# Mutating a minibinder against a Streptomyces aminotransferase

The target is a pyridoxal phosphate-dependent aminotransferase from Streptomyces.

Target sequence: MAAAAHRAVLSSGALARPPQAGRHLYADLGPLRSRLAELDVTDSMELEEYLTDRLGAPTPGGHRFGDELGALRVRLGTGPLLGATPEEQRESLTAAEPLALPHVERALTTFAAAFGELR

Starting binder sequence: HGFEFTPSQWELLAALARVIFGVDDPEIVERIARARLEESPPETPLEALETALQAVQEYAQREARSQ

In silico complex, binder last:
Amino acid sequence: MAAAAHRAVLSSGALARPPQAGRHLYADLGPLRSRLAELDVTDSMELEEYLTDRLGAPTPGGHRFGDELGALRVRLGTGPLLGATPEEQRESLTAAEPLALPHVERALTTFAAAFGELR
Amino acid sequence: HGFEFTPSQWELLAALARVIFGVDDPEIVERIARARLEESPPETPLEALETALQAVQEYAQREARSQ
Repeated sequence: MAAAAHRAVLSSGALARPPQAGRHLYADLGPLRSRLAELDVTDSMELEEYLTDRLGAPTPGGHRFGDELGALRVRLGTGPLLGATPEEQRESLTAAEPLALPHVERALTTFAAAFGELR
Repeated sequence: HGFEFTPSQWELLAALARVIFGVDDPEIVERIARARLEESPPETPLEALETALQAVQEYAQREARSQ
């Protein structure tokens, strides 16, 4: 491979998504740019720091995956949305009333607080 | 056997779509998710959820651009 051709493919947006969709959501917060700017969050490094603090979990910014800093994208783990452990995650997907599970309530409350500030 | 969310999994998806993307209408979420899951059949419930959330994100982006 010419290194330039391989780099171009990676830069075209294919790298902007994780190579496999399992366990992660690549979230694009570009639509929230104006509100994020009011909070002094204007690039993906600042967004990573902001969401890591608010969500209490590592939330890597898109610049780590080849996005430009201004793209305002992050990788959210889909597993952690459902629970902190594989057992909790499995329980969330199989329970008769998943929204009543304490760990789901906590996760939804955390995410609602963090993302609610941005709307 | 094709994948189908249970009613409880639909409720979970709707809650996540609301808190992450601000998409409050469960019928919209369900319509978008069904179309995407039919197009790209998942192998596991976790993969299905990831696929559905990605589709809801794309919808939310389109809505934001149209405003």

Every structure and outcome below comes from computational prediction, not from measurement in an assay.

1. Relative to the starting binder, the first baseline, L53Y/A64V is computed to be strongly unfavorable. In the baseline's third helix, L53 rests against target L25 and A64 against target P31. With both side chains enlarged, the complex cannot be modelled reliably. Crowding is plausible, but neither mutation can be singled out.

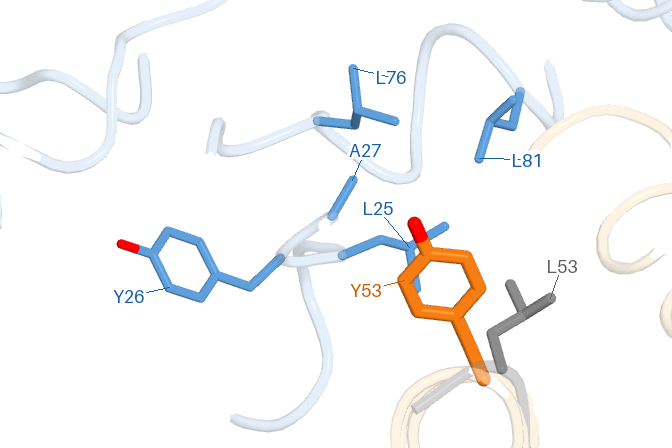
L53Y near target L25, Y26 and A27, with the old side chain gray, the new one orange and target residues blue. Only one of the repeated predictions is pictured each time, with dashes for its possible hydrogen bonds; the description keeps to bonds found in a majority of the models.

2. L16F/V19F, in the first helix, is computed to be unfavorable. F16 adds target L81 and L82 to the existing L108 contact, but F19 only grazes target A112 and R119, where valine made a nonpolar contact and a backbone hydrogen bond. The binder moves, and its Q57 and Q61 lose hydrogen bonds to target D28. The rings may be too bulky together.

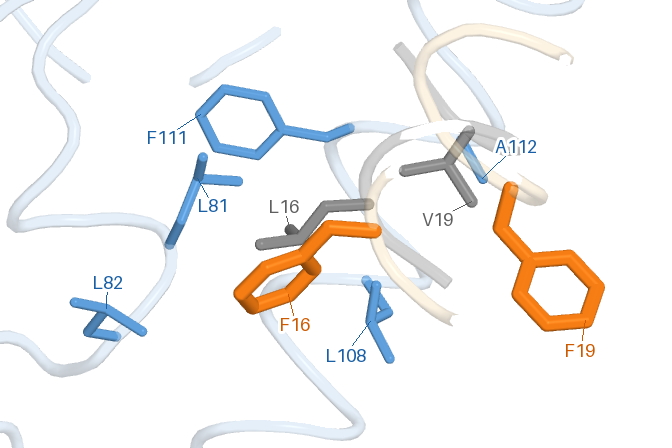
L16F/V19F with target L81, L82, L108, F111 and A112.

3. The pair L16I/I20L is computed to be favorable and becomes the baseline. Binder residue 16 trades target L108 for L81. Residue 20 gives up L81 but keeps target F111, F115 and its backbone hydrogen bond to R119. Since the mutations only change side-chain branching, a better fit to this hydrophobic patch is the likely explanation.

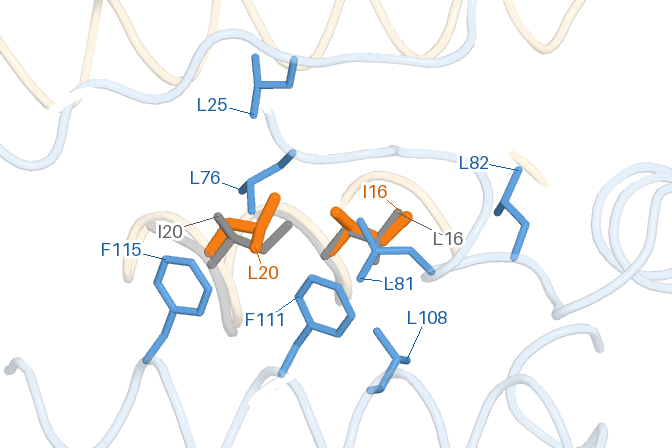
L16I/I20L among target L81, L82, L108, F111 and F115.

4. S8G/S40K is also computed to be favorable, and both mutations are carried forward. In the first helix, S8 hydrogen-bonds to the backbone of target A96 and touches P98, whereas glycine hardly reaches either. Binder loop residue 40 has no consistent partner before or after. The contacts do not explain the gain.

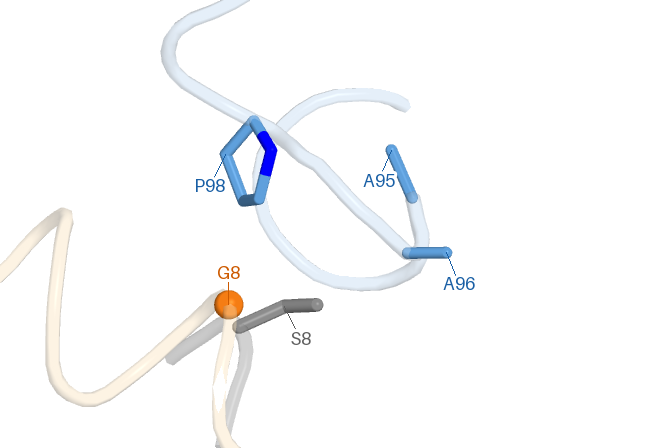
S8G beside target A95, A96 and P98.

5. For A15G/Q57F, the computed effect is strongly unfavorable. Glycine removes the methyl group that meets target L99 and may loosen the first helix. F57 touches target A27 but cannot reproduce glutamine's hydrogen bonds to the Y26 and D28 backbone. The binder repositions, and its V19 and L20 lose their backbone bonds to target R119.

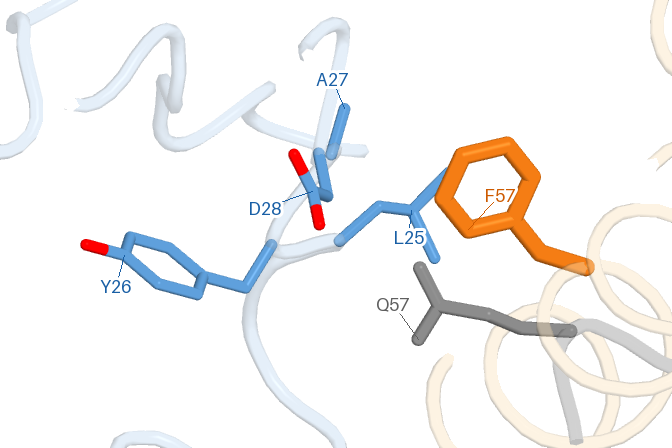
Q57F beside target L25 through D28.

6. Q57L/A64I is computed to be unfavorable. L57 gives up the same hydrogen bonds to the target strand and only brushes Y26. I64 reaches target P31, which alanine does not reliably touch in this baseline, while binder L20 loses its bond to target R119. The added nonpolar contact apparently does not repay these losses.

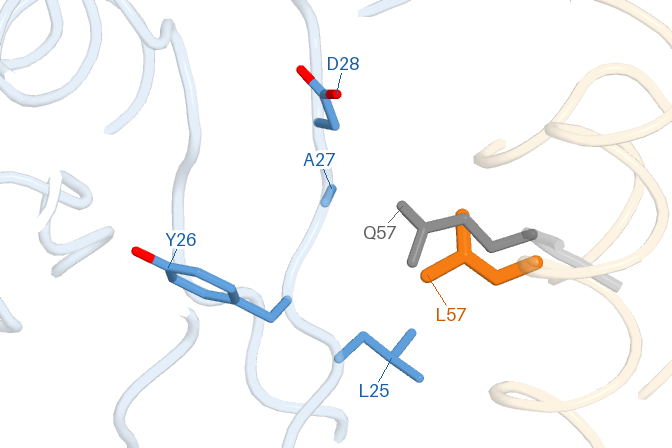
Q57L beside target L25 through D28.

7. The design L12N/Q57N is computed to be strongly unfavorable. Baseline L12 lies against target P98, and Q57 bonds to the target's strand backbone, but the variant yields no dependable binding arrangement. Asparagine may be too polar for the first site, too short for the second, or both.

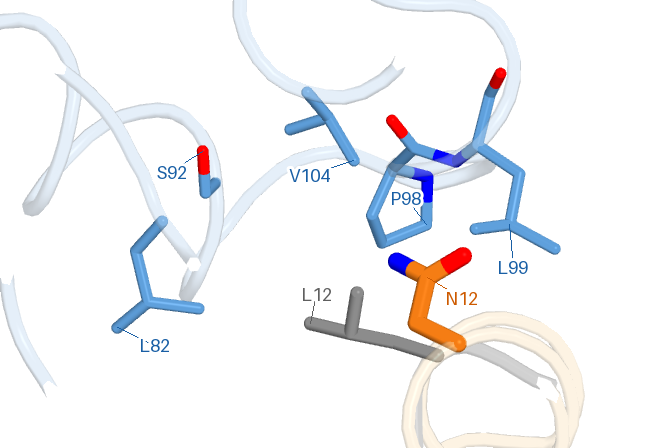
L12N, overlaid on the earlier design's pose, with target L82, S92, P98, L99 and V104.

8. E50Q/L53K, in the third helix, is computed to be strongly unfavorable. Residue 50 keeps target R23 but loses H24 and its own negative charge. Residue 53 exchanges a faint contact with target L25 for one with T78, bringing a charge near a nonpolar surface. The binder settles differently, losing its backbone bonds to target R119 and the bond from Q57 to target Y26.

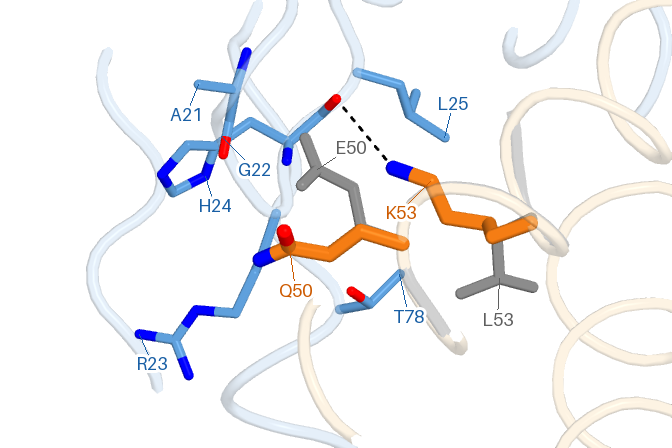
E50Q/L53K, with the old binder overlaid on the new pose, near target R23, H24, L25 and T78.

9. With I16L/A64P, the design is computed to be unfavorable. L16 keeps target L81 and adds L108, while residue 64 still lacks a lasting partner, so the contacts do not account for the decline. Proline may disturb the end of the third helix, which prevents a clean comparison of leucine and isoleucine at 16.

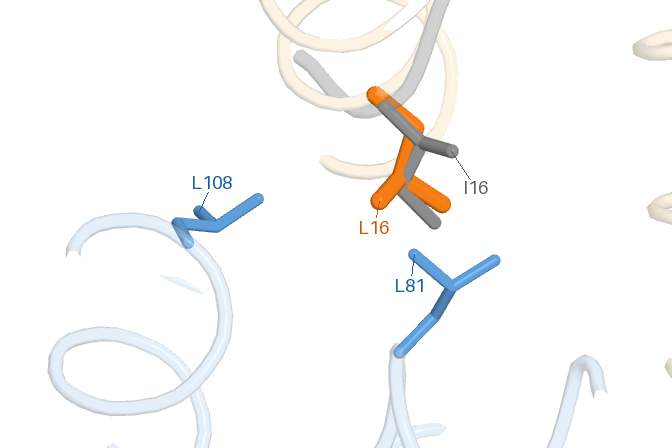
I16L with target L81 and L108.

10. L46M/E50K is computed to be about neutral, and the baseline stays. M46 keeps target R23 and L93 and exchanges G22 for L82. K50 keeps target H24 and contacts G22 and T78 in place of R23. A charge reversal at 50 is therefore tolerated, at least alongside methionine at 46.

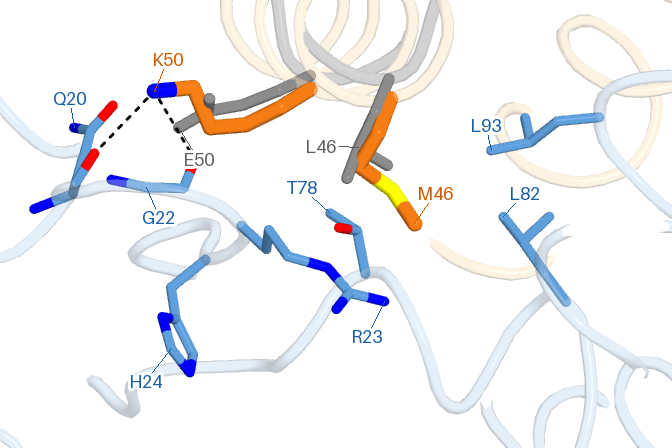
L46M/E50K with target G22, R23, H24, T78, L82 and L93.

11. L46V/E50K is computed to be strongly unfavorable. V46 retains only target R23, losing G22 and L93, and K50 touches only H24. This design differs from the previous one solely at 46, so with lysine at 50 the predictions clearly prefer methionine to valine. Valine is probably too short to reach the target's leucines.

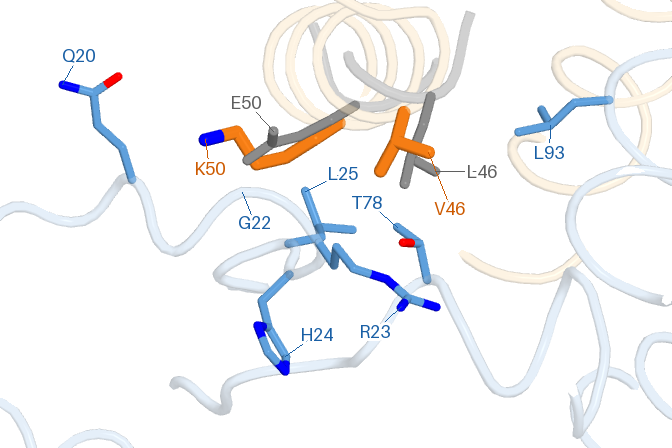
L46V/E50K with target G22, R23, H24, T78 and L93.

12. The combination L20F/E50T is computed to be unfavorable. F20 adds target L25, L76 and F111 to leucine's L81 and F115 contacts, but loses the backbone bond to R119. T50 keeps target R23 and H24 and gains hydrogen bonds to T78 and the G22 backbone. A more extensive interface need not be better, and the lost R119 bond may outweigh the additions.

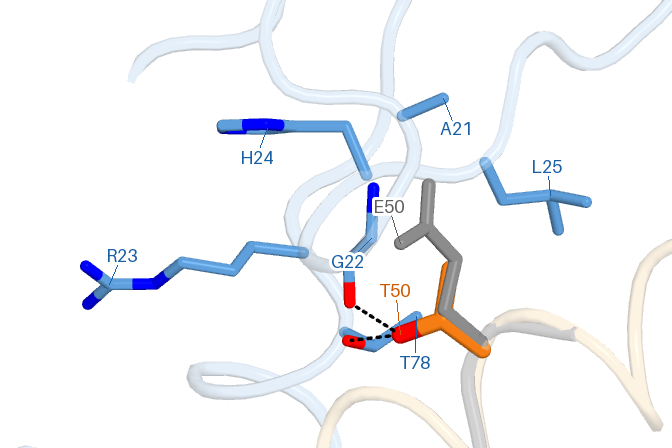
E50T, with the old binder overlaid on the new pose, near target G22, R23, H24 and T78.

13. E50R/L53V is computed to be strongly unfavorable. R50 trades target H24 for T78 and places its positive charge close to target R23. V53 sits more firmly against target L25 than leucine does, but binder Q57 loses its bond to the D28 backbone. Repulsion between the arginines may contribute, although the tolerated lysine in design 10 shows that positive charge alone is not decisive.

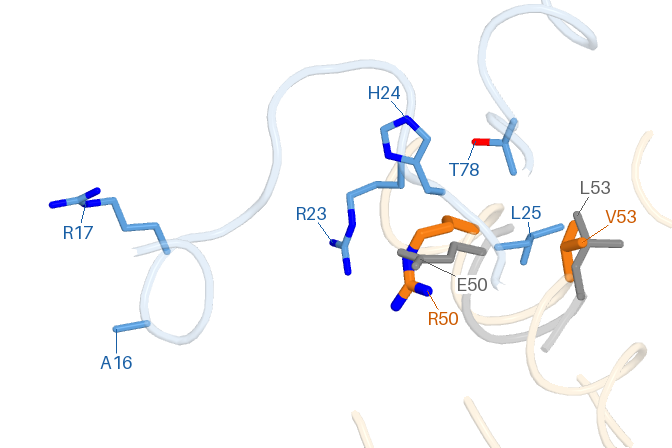
E50R/L53V with target R23, H24, L25 and T78.

14. For F21L/P45R, the effect is computed to be strongly unfavorable. At the end of the first helix, L21 keeps little of phenylalanine's contact with target L25. In the third helix, R45 merely skims target L93, as proline does, and T94. The binder is displaced, losing the L20 contact with target F115 and both backbone bonds to R119. Either mutation could cause the movement.

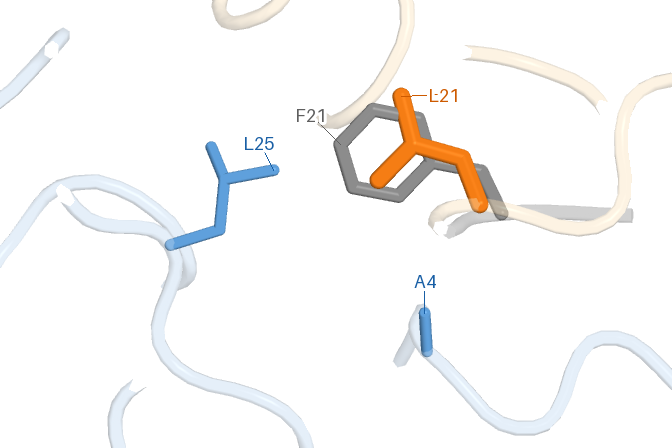
F21L, with the old binder overlaid on the new pose, near target A4 and L25.

15. L12Y/Q57M is computed to be favorable and becomes the baseline. Y12 extends the target P98 contact to L82, L99 and V104, a nonpolar hollow that seems to suit a ring. M57 replaces glutamine's hydrogen bonds with contacts along target L25, Y26 and A27. Its flexible, unbranched chain may follow the strand better than leucine or phenylalanine. Binder T6 also gains a hydrogen bond to the target A96 backbone.

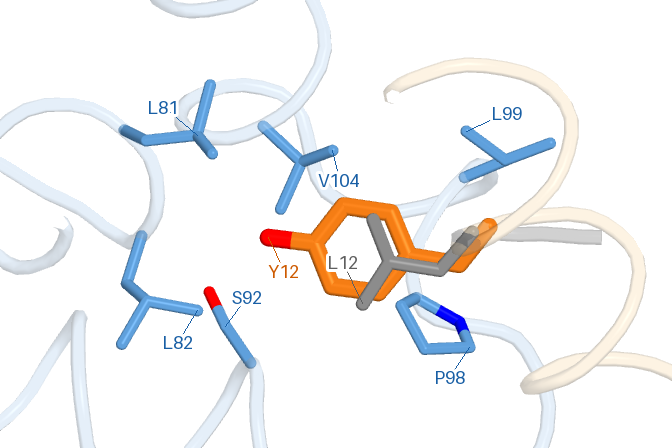
L12Y with target L82, P98, L99 and V104.

16. F21Y/E43D is computed to be strongly unfavorable. Y21 makes only glancing contact with target L25 and R119, where phenylalanine sits against L25, and binder M57 loses target A27. Loop residue 43 has no stable target partner in either form. The added hydroxyl may fit poorly here, though an indirect effect of D43 is possible.

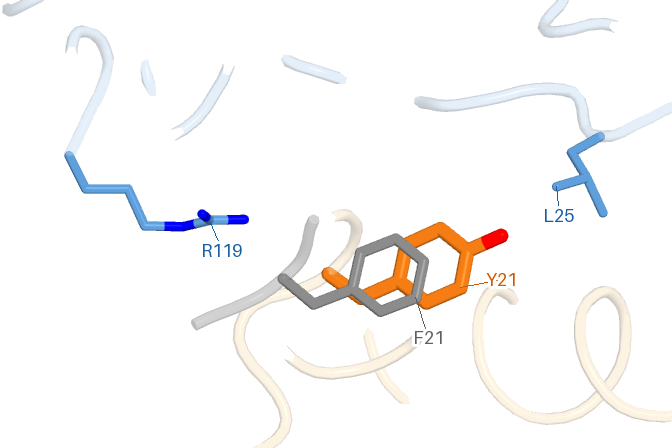
F21Y with target L25 and R119.

17. Y12L/Q61E is computed to make little difference, so the baseline is kept. L12 retains only target P98, and binder T6 loses its bond to A96. In the third helix, E61 hydrogen-bonds to the backbone of target D28, which glutamine scarcely reaches. Either this bond offsets the loss of tyrosine, or M57 supplies much of the gain in design 15.

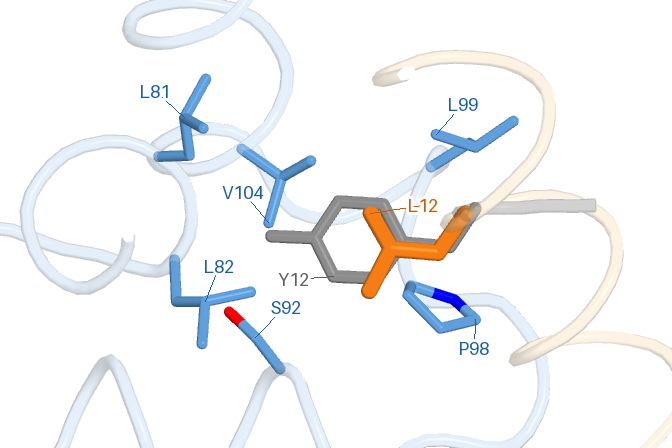
Y12L with target L82, P98, L99 and V104.

18. The pair Y12D/L20Y is computed to be strongly unfavorable, and no trustworthy complex emerges. Baseline Y12 occupies the hollow by target P98, while L20 meets target F111 and F115 and bonds through its backbone to R119. A charge at the first site and a bulky, hydroxyl-bearing ring at the second could each disrupt a hydrophobic fit.

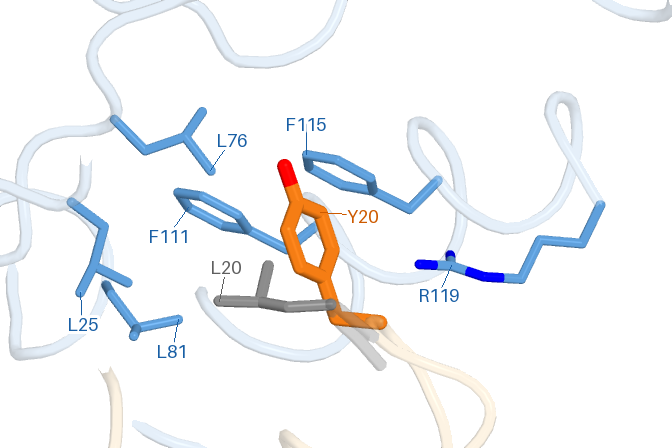
L20Y, overlaid on the earlier design's pose, with target L81, F111, F115 and R119.

19. F21M/E50D is computed to be roughly neutral and is not carried forward. M21 has only marginal contact with target L25 and R119. D50 keeps target G22 but loses glutamate's hydrogen bonds to T78 and the R23 backbone. New contacts may compensate, including a bond from binder Y12 to the target L81 backbone. Weakening the L25 contact at 21 is thus not always costly.

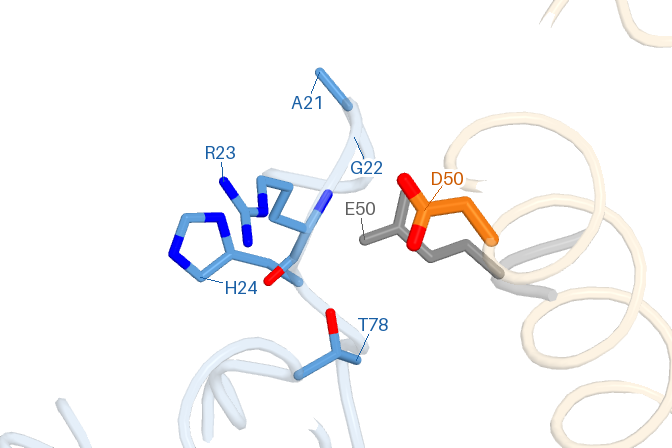
F21M/E50D is shown at E50D only, with target G22, R23, H24 and T78.

The best overall is design 15, which carries S8G/L12Y/L16I/I20L/S40K/Q57M. It is computed to be far more favorable than the starting binder, with a confidently predicted interface.

Final binder sequence: HGFEFTPGQWEYLAAIARVLFGVDDPEIVERIARARLEEKPPETPLEALETALQAVMEYAQREARSQ

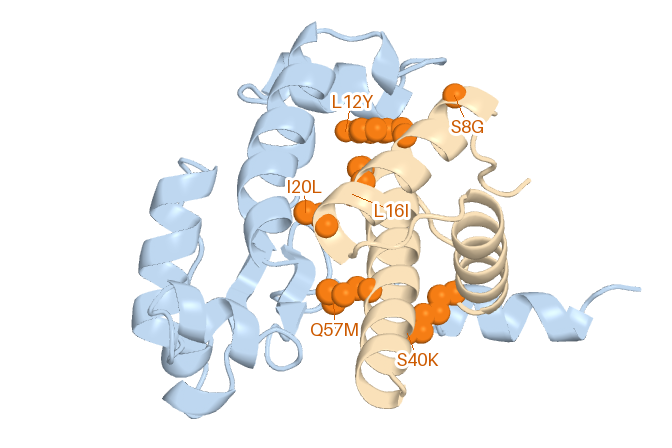
The final complex, with the target pale blue, the binder pale orange and side chains that differ from the start as orange spheres.

For this target, the predictions favor a closely fitted hydrophobic face on the binder's first helix. That means tyrosine or leucine at 12 against target P98, alanine at 15 against L99, isoleucine at 16 against L81, and valine and leucine at 19 and 20 against F111, A112 and F115. The backbone bonds from 19 and 20 to target R119 are worth preserving, since their loss recurs in unfavorable designs. Position 21 takes phenylalanine against target L25, with methionine tolerated alongside D50.

On the third helix, they favor leucine or methionine at 46 to reach target L93, leucine at 53 beside L25, methionine at 57 along L25 to A27, and alanine at 64 by P31. Position 50, near target G22, R23 and T78, accepts glutamate or, in suitable pairings, aspartate or lysine.

The predictions argue against valine at 46, at least with K50. They also caution against asparagine or aspartate at 12, glycine at 15, rings at 16, 19 or 20, leucine or tyrosine at 21, arginine at 50, and the replacements tried at 53 and 64, though each of these appears only alongside a second mutation. Throughout, they favor side chains that fit without displacing the binder over those that simply touch more of the target.